# Shaping an antibody Fv against a bacterial monooxygenase domain

The target is a copper type II ascorbate-dependent monooxygenase C-terminal domain-containing protein from a Gammaproteobacteria bacterium. Its site combines several strands with neighbouring loops that carry exposed aromatic side chains.

Target sequence: MHYTPYGKETTDRSQVGVWFYPEGEEPAERMSGNCACIFPFGWDDIPPHDPAFEQVKSITIDREAHLHSFTPHMHFRGKYMRFYADYPDGTTEELINVAKYNYNWQLSYLYKEPKLVPAGTQIRVVGAFDNSSQNPANPDPERTVPWGNESWDEMFFGVVNYKFTDQAGDD

Starting Fv: VH: QVQLQESGPGLVKPSETLSLTCTVSGYSNIDEYVDNWIRQPFGKGLEWMGYIKFDGATNFNPSLKNRVTISRDTSKNQFSLKLSSVTAADTAVYYCARTGGFSGLNYWGQGTTVTVSS VL: DIQMTQSPSSLSASVGDRVTITCRASQDTSKLLNWYQQKPGKAPKLLIYYASSLASGVPSRFSGSGSGTDYTFTISSLQPEDIATYFCQQHYGMTATFGGGTKLEIK

Computed backbone of the complex, before any changes:
């Protein structure tokens, strides 16, 4: 995260820390306006045995904003979740790569200093599910897996916490 | 901003195929959209007919699935509805609509009336 | 196959009244329920998504609540421009189902 998405020279000193997210809190309920979330309507069922079934969802940051955190949420089959910024000038930056997702560790990834992004930045979230027998967390590799609230079904939530730079009042 | 507009014949004869096209224009703020057909018989409620996703995947209302086809022409920014073997019960206003990111239908066309009559 | 029962089918109220409309689903929809307003001769307009979140530009007098199978839509102080038919819609299944609608009239 060290170069400008605008094709102009700039300094980006953003860093991401990792904090544990309390088990049992569903990120989408607190941040429903900030989620690159896939819900059951339009969900692609995860095929049996697929070791890396990918799904993608994006949100657009309508005005200039500071990004504060990312909260990935998948269930037992969650393999990885990657967050990208697709900037208005057509360039792309990888924001964070949660390469080894673990459902048992409910993590949020917070910037030590918030990252500035321009108006019109698209946050594109790519997540993969491992429904193979090689995934020791997989309760049933023979199953076609739907969306569901239970851990043996799946979810795709890519929560992005941000604040517009023109907001007054509380953080 | 996304704009949707339905087009197609307003009159269809019984037993024929109803065919409508939705033209999408303007700036989309999401890439993983779901495009829908919904109908409303006069003085009645809304009936979801089916969708086609940005990647071409489809799903249909089970009560209609043997008669409904939804397809996309990405080169023209269009998606289309075909409803086979129509009867007078298929007379309705037909809407196309797109999700706005949380599975809600934020963008609707104006609707087009289709009458099934000999 | 999720069925939506919306009530009442019609409602008459005065300006300033609190108006409540309900939807019951045949099974748990996990708050994946939306509310729409349809004015005469117009396409529906999304008001509420995810049971309780206001769509952009929707006045704060509109609200939604509920979970599981029971959902409520409320107008806290009815205004003349709220004459419309209101619909709920579930998005929990692979399909979408609308409630039968509530026609709201002002006395």
């Amino acid at each position: 995260m060290h170069y400008t998405p605008y094709g102009k020279e700039t300094t980006d000193r953003s860093q991401v820390g990792v904090w544990f997210y309390p088990e049992g809190e569903e990120p989408a309920e607190r941040m429903s306006g900030n989620c690159a979330c896939i819900f059951p309507f339009g969900w692609d069922d995860i095929p049996p045995h697929d070791p890396a079934f990918e799904q993608v969802k994006s949100i657009t940051i309508d005005r200039e904003a500071h990004l504060h955190s990312f909260t990935p949420h998948m269930h037992f089959r969650g393999k990885y979740m990657r967050f990208y910024a697709d900037y208005p000038d057509g360039t792309t930056e990888e924001l964070i790569n949660v390469a080894k997702y673990n459902y048992n560790w409910q993590l949020s990834y917070l910037y030590k200093e918030p990252k500035l992004v321009p108006a019109g930045t698209q946050i594109r979230v790519v997540g993969a599910f491992d429904n193979s027998s090689q995934n020791p967390a997989n309760p049933d590799p023979e199953r076609t897996v739907p969306w569901g609230n239970e851990s043996w079904d799946e979810m795709f939530f890519g929560v992005v916490n941000y604040k517009f730079t023109d907001q007054a009042g509380d953080d | 901003q996304v704009q949707l507009q339905e087009s197609g014949p307003g009159l269809v004869k019984p037993s024929e195929t109803l065919s409508l096209t939705c033209t999408v224009s303007g700036y989309s703020n999401i890439d993983e959209y779901v495009d829908n057909w919904i109908r409303q018989p006069f003085g009645k409620g809304l009936e979801w007919m089916g969708y086609i996703k940005f990647d071409g995947a489809t799903n249909f209302n089970p009560s209609l699935k043997n008669r409904v086809t939804i397809s996309r022409d990405t080169s023209k920014n269009q998606f289309s509805l075909k409803l086979s073997s129509v009867t007078a019960a298929d007379t309705a206003v037909y809407y196309c609509a797109r999700t706005g990111g949380f599975s809600g239908l934020n963008y609707w066309g104006q609707g087009t009336t289709v009458t099934v009559s000999s | 196959d999720i069925q939506m029962t919306q009530s009442p089918s019609s409602l008459s109220a005065s300006v300033g009244d609190r108006v409540t409309i309900t939807c019951r689903a045949s099974q748990d929809t996990s708050k994946l329920l939306n509310w729409y307003q349809q004015k005469p001769g117009k396409a529906p307009k999304l008001l509420i998504y995810y049971a309780s979140s206001l769509a952009s530009g929707v006045p704060s007098r509109f609200s939604g609540s509920g979970s599981g199978t029971d959902y409520t839509f409320t107008i806290s102080s009815l205004q003349p421009e709220d004459i419309a038919t209101y619909f709920c819609q579930q998005h929990y299944g692979m399909t979408a189902t609308f409630g039968g609608g509530t026609k709201l009239e002002i006395k």

HC and LC denote the binder's heavy and light chains, and numbering is sequential along each chain shown. All structures and outcomes here are computed predictions, with nothing measured.

In the starting design, the first running best, both chains gather around target Phe39, Pro40 and Phe41. HC CDR-H1 meets the target strand from Val56 to Thr60, while the LC reaches target Trp147 and Asn149.

## Round 1

What is the combined effect on affinity of tyrosine in place of HC Glu32, arginine in place of HC Lys53, tyrosine in place of HC Phe102 and phenylalanine in place of LC Leu32?

Predicted affinity decreases sharply. Glu32 hydrogen-bonded to target Ser58, Lys53 paired with target Asp44, and Phe102 and Leu32 both lay against target Phe39. All four side chains grow, so crowding is plausible, but the variant has no reliable pose and no single replacement can be blamed.

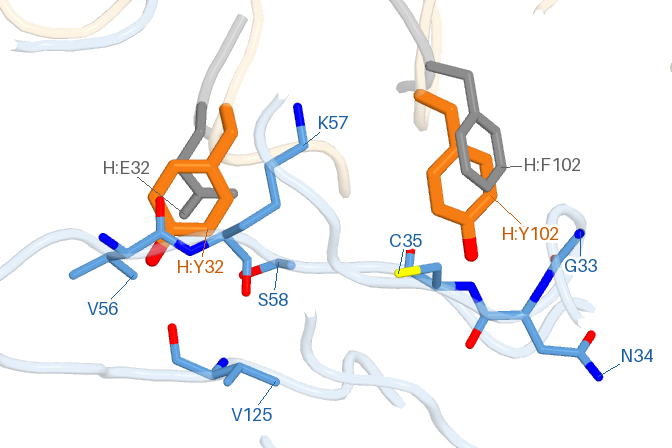
Tyrosines in place of HC Glu32 and Phe102, overlaid on the earlier pose near target Cys35 and Ser58, with old side chains gray, new ones orange and target residues blue. Each close-up shows one of several predicted models, with close polar atoms joined by dashes; some don't hold up in repeat predictions, and the text doesn't count them.

## Round 2

Is aspartate in place of HC Phe102 deleterious to binding?

Yes, it is predicted to be deleterious. The CDR-H3 ring rested on target Cys35 and Phe39, and with aspartate the binder's placement becomes uncertain. A short, charged group is probably a poor partner for this nonpolar patch.

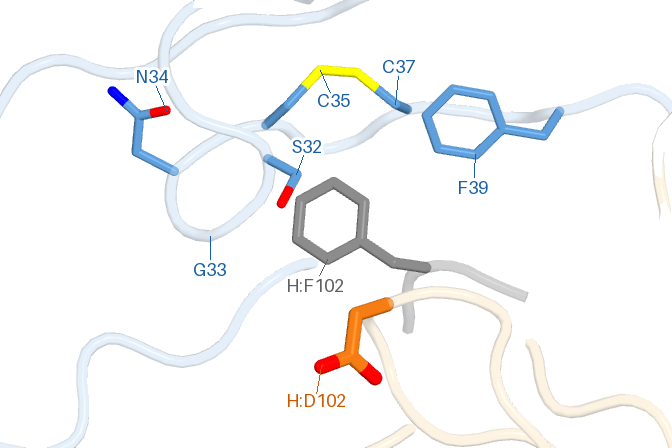
Aspartate in place of HC Phe102, with target Cys35, Cys37 and Phe39.

## Round 3

Is alanine in place of LC Ser53 enhancing, neutral or detrimental?

Neutral, by prediction. This CDR-L2 serine had no consistent partner, and alanine only grazes target Ser32, so the hydroxyl seems to contribute little. The running best keeps serine.

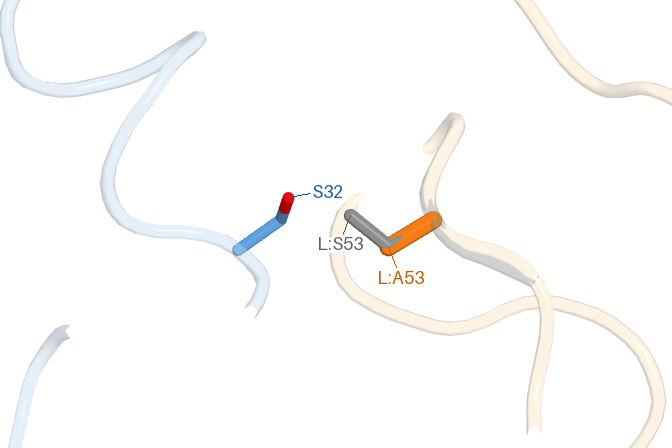
Alanine in place of LC Ser53 beside target Ser32, with the old binder overlaid on the new pose.

## Round 4

Does a variant with valine in place of LC Tyr92 retain, exceed or fall short of the binding of the running best?

It is predicted to fall far short. The CDR-L3 tyrosine lay against target Pro40 and Trp147, and the valine variant finds no dependable pose. Proline and tryptophan both pack well with flat rings, and valine probably lacks the reach to substitute.

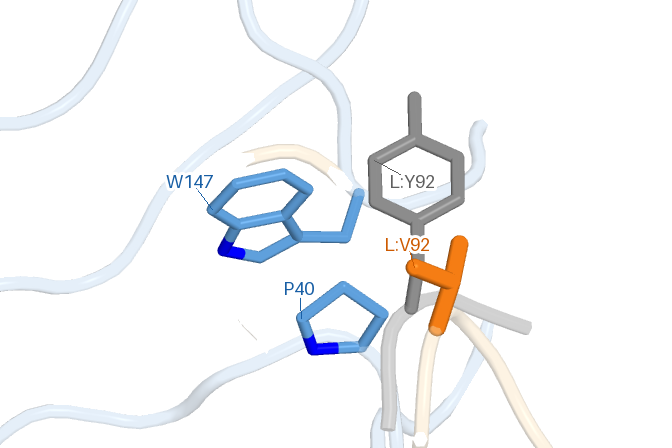
Valine in place of LC Tyr92, overlaid on the earlier pose with target Pro40 and Trp147.

## Round 5

How would you describe the joint impact of arginine in place of HC Glu32, leucine in place of HC Val34, arginine in place of LC Gly93 and glycine in place of LC Met94?

Strongly positive for predicted binding, and all four enter the running best. Arg32 gives up glutamate's hydrogen bonds to target Ser58, but forms a salt bridge with target Asp44, hydrogen-bonds to Gln55 and lies along Ile38 and Lys57. Leu34 packs against target Phe41 and Gly42, where the shorter valine only brushed Phe41.

The two LC positions remain marginal contacts. Charge pairing and fuller packing in the HC could explain the gain, though neither is tested alone.

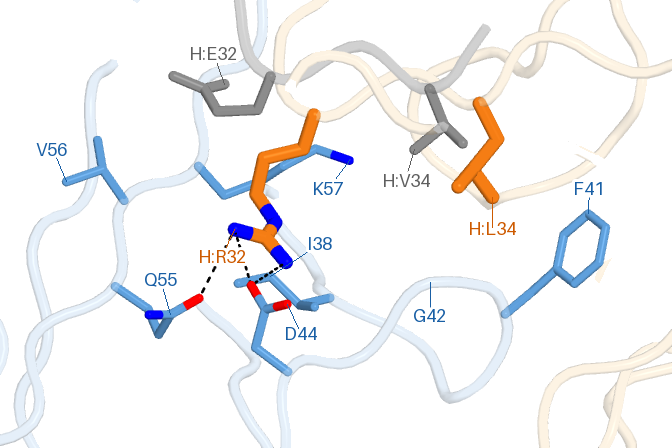
Arginine in place of HC Glu32 and leucine in place of HC Val34, with target Phe41, Asp44 and Gln55.

## Round 6

What does arginine in place of LC Ser30 do to affinity?

Computed affinity drops steeply, and the replacement is discarded. The CDR-L1 serine hydrogen-bonded to target Asn149. With arginine no convincing pose emerges, perhaps because a long, charged side chain cannot fit where a compact one did.

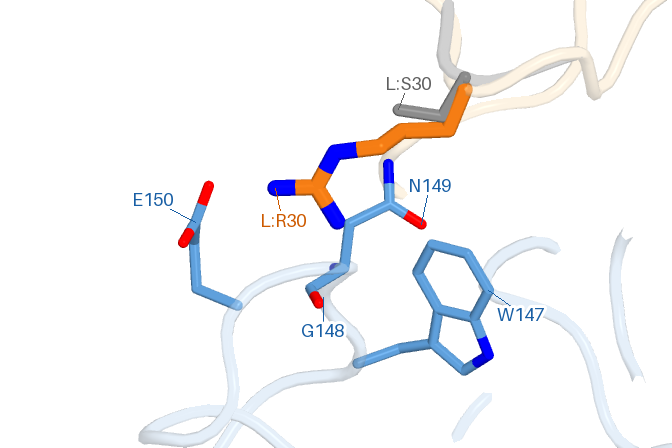
Arginine in place of LC Ser30, overlaid on the earlier pose near target Trp147 and Asn149.

## Round 7

Is alanine in place of HC Ser103 deleterious to binding?

No, it is predicted to be neutral. The CDR-H3 serine touched target Phe39 and Phe41. Alanine keeps only Phe41, while neighbouring HC Phe102 picks up target Met31. The hydroxyl appears dispensable in this pose, but with nothing gained, serine stays.

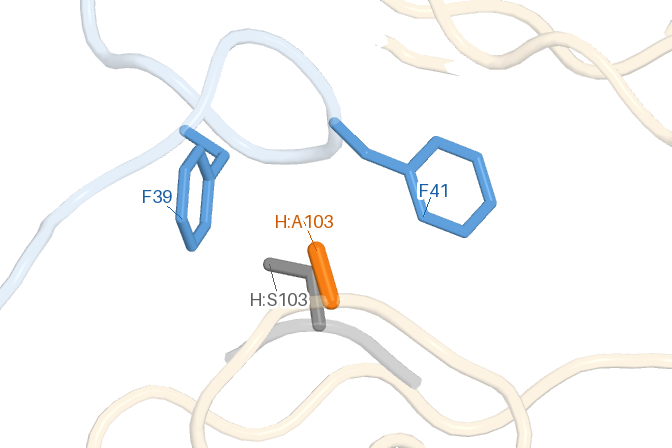
Alanine in place of HC Ser103, with target Phe39 and Phe41.

## Round 8

How would you classify asparagine in place of both HC Asp31 and HC Lys53, with tyrosine in place of HC Phe102 and valine in place of LC His91?

Severely detrimental to predicted affinity, and the set is dropped. Asp31 hydrogen-bonded to target Ser58, and Phe102 covered target Cys35 and Phe39. Asparagine cannot reproduce the Lys53 salt bridge to target Asp44, and valine lacks the ring that His91 set against target Phe41. Without a trustworthy pose, these possible costs cannot be separated.

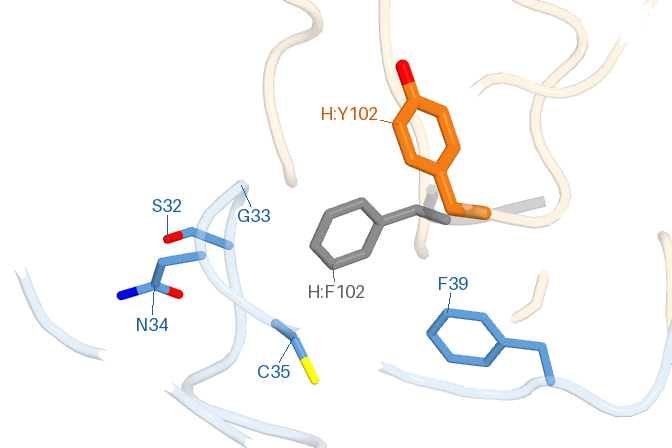
Tyrosine in place of HC Phe102, overlaid on the earlier pose near target Cys35 and Phe39.

## Round 9

How does a variant with threonine in place of HC Asn29, aspartate in place of both HC Tyr51 and LC Tyr50, and tyrosine in place of HC Ser103 compare with the running best?

Its predicted binding falls far short, and its pose is unresolved. Asn29 touched target Thr60, Tyr51 met target Phe41, and Tyr50 met target Ala28 and Phe39. Two rings facing phenylalanines become charges, while the small Ser103 becomes bulky. Any of these could contribute.

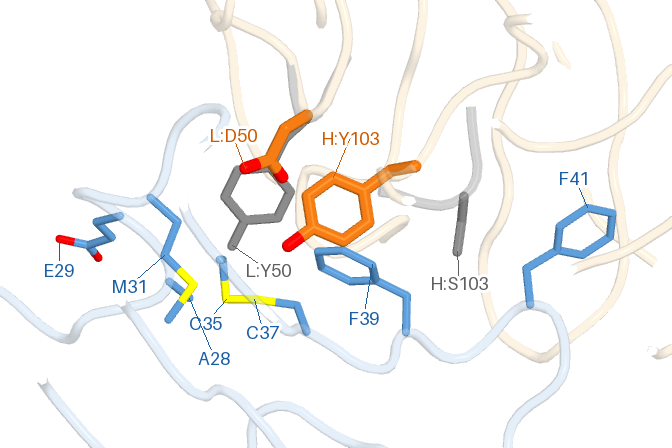
Aspartate in place of LC Tyr50 and tyrosine in place of HC Ser103, overlaid on the earlier pose near target Phe39 and Phe41.

## Round 10

What impact does glycine in place of HC Asp31 have on binding?

Positive, according to the prediction, and glycine joins the running best. Aspartate touched target Lys57 and hydrogen-bonded to Ser58, whereas glycine merely skims Ser58 and Gln122.

The pose shifts, however. HC Arg32 loses its salt bridge to target Asp44 and its contact with Ile38, but gains packing on Val56 and a backbone-to-backbone hydrogen bond with Ser58. HC Ile30 reaches target Asp86 as HC Asn29 leaves target Thr60. Glycine's small size and flexibility may let CDR-H1 settle against the strand.

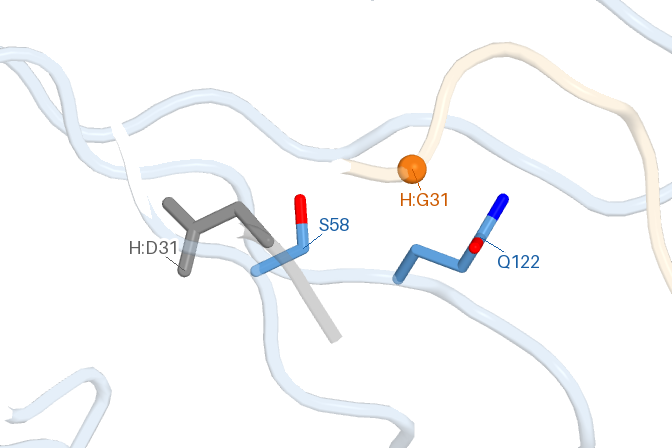
Glycine in place of HC Asp31 near target Ser58 and Gln122, with the old binder overlaid on the new pose.

## Round 11

How does affinity respond to tyrosine in place of HC Phe54, phenylalanine in place of HC Leu105, asparagine in place of LC Ser30 and phenylalanine in place of LC Tyr92?

Modelled affinity increases, and the running best takes all four. Tyr54 firms up a glancing contact with target Val56, and Phe105 reaches target Phe41, where leucine had no steady partner. Asn30 hydrogen-bonds to target Asn149, which serine by now only grazed. Phe92 keeps target Pro40 and regains Trp147.

Elsewhere, HC Ser103 and the HC Gly101 backbone gain hydrogen bonds to target Lys57, while HC Leu34 loses target Gly42. The credit belongs to the set, though position 92 seems to need its ring more than its hydroxyl.

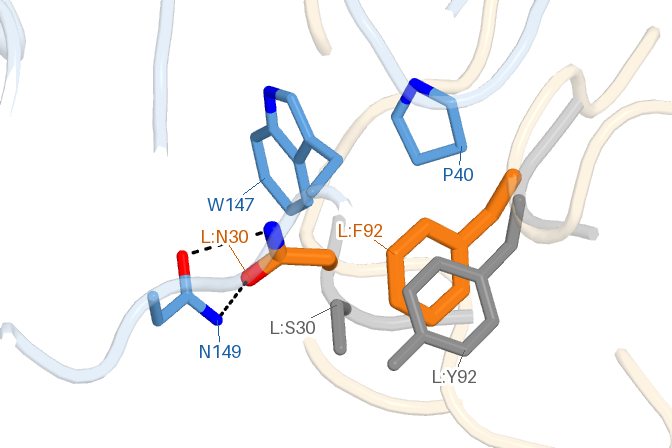
Phenylalanine in place of LC Tyr92 and asparagine in place of LC Ser30, with target Pro40, Trp147 and Asn149.

## Round 12

Is it deleterious to combine isoleucine in place of HC Thr99, aspartate in place of HC Phe102, threonine in place of LC Asn30 and phenylalanine in place of LC His91?

Yes, highly so in the prediction, and none is kept. Ile99 still meets target Phe41, but Asp102 trades packing on target Met31, Asn34, Cys35 and Phe39 for a backbone hydrogen bond to Cys35. Thr30 loses the hydrogen bond to target Asn149, and Phe91 holds target Phe41 but loses Phe39.

The pose moves, taking HC Arg32 off the target strand and back to Asp44. Round 2 makes the aspartate a suspect, though it may not explain the whole loss.

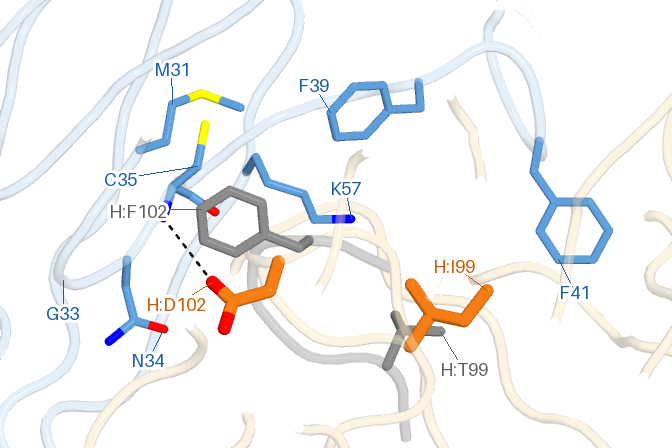
Aspartate in place of HC Phe102 and isoleucine in place of HC Thr99, with target Cys35, Phe39 and Phe41.

## Round 13

Is leucine in place of HC Ser103 enhancing, neutral or detrimental?

Strongly detrimental to computed binding, so serine remains. It now hydrogen-bonds to target Lys57, which leucine's side chain cannot do, and the variant yields no credible pose. Since alanine was tolerated in an earlier pose, bulk may matter more than the missing hydroxyl.

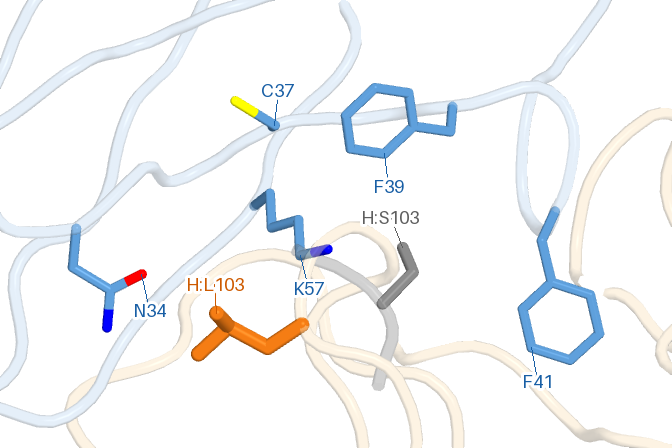
Leucine in place of HC Ser103, overlaid on the earlier pose near target Phe39, Phe41 and Lys57.

## Round 14

Does a variant with tyrosine in place of HC Gly31 retain, exceed or fall short of the binding of the running best?

It is expected to fall far short. Tyrosine packs against target Val56 and Ser58, offering more contact than glycine, but the pose shifts. HC Tyr27 loses target Thr60 and Gly120, and HC Ile30 loses target Asp86. HC Arg32 regains its salt bridge to target Asp44, yet this does not compensate. The ring probably displaces CDR-H1 from its better seat.

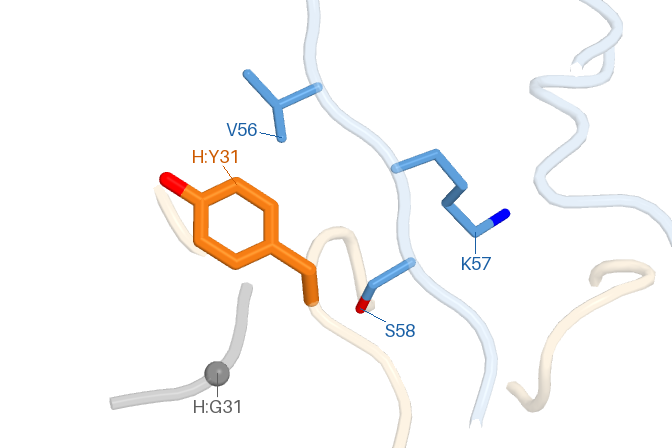
Tyrosine in place of HC Gly31 near target Val56, Lys57 and Ser58, with the old binder overlaid on the new pose.

## What the predictions favor

The best design overall is that of round 11, which also carries the replacements from rounds 5 and 10. Its interface is confidently modelled, and its predicted binding is far better than that of the start.

Final Fv: VH: QVQLQESGPGLVKPSETLSLTCTVSGYSNIGRYLDNWIRQPFGKGLEWMGYIKYDGATNFNPSLKNRVTISRDTSKNQFSLKLSSVTAADTAVYYCARTGGFSGFNYWGQGTTVTVSS VL: DIQMTQSPSSLSASVGDRVTITCRASQDTNKLLNWYQQKPGKAPKLLIYYASSLASGVPSRFSGSGSGTDYTFTISSLQPEDIATYFCQQHFRGTATFGGGTKLEIK

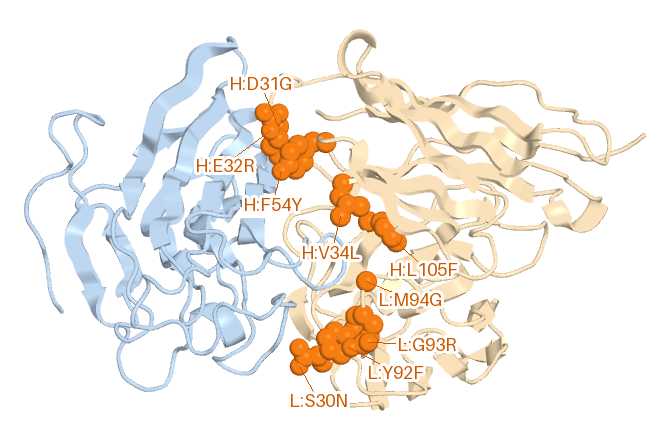
The whole final complex, with the target pale blue, the binder pale orange and side chains that differ from the start as orange spheres.

The predictions favor aromatic and nonpolar cover for target Phe39, Pro40 and Phe41. HC Leu34, Trp48, Tyr51 and Phe105 surround Phe41 together with LC His91. HC Phe102 covers target Cys35 and Phe39, and a ring at LC 92 spans target Pro40 and Trp147.

Along the target strand around Ser58, they favor glycine at HC 31, which appears to let HC Arg32 pair backbone to backbone, with HC Tyr33 hydrogen-bonding to target Thr60 and Gln122. The preferred design also keeps a positive HC Lys53 opposite target Asp44, a small residue at HC 103 near target Lys57, and a compact hydrogen-bonding residue at LC 30 for target Asn149.

They disfavor bulk at HC 31, HC 103 and LC 30, aspartate at HC 102, and loss of the ring at LC 92. An added contact or salt bridge is not expected to help if it costs CDR-H1 its fit against the target strand.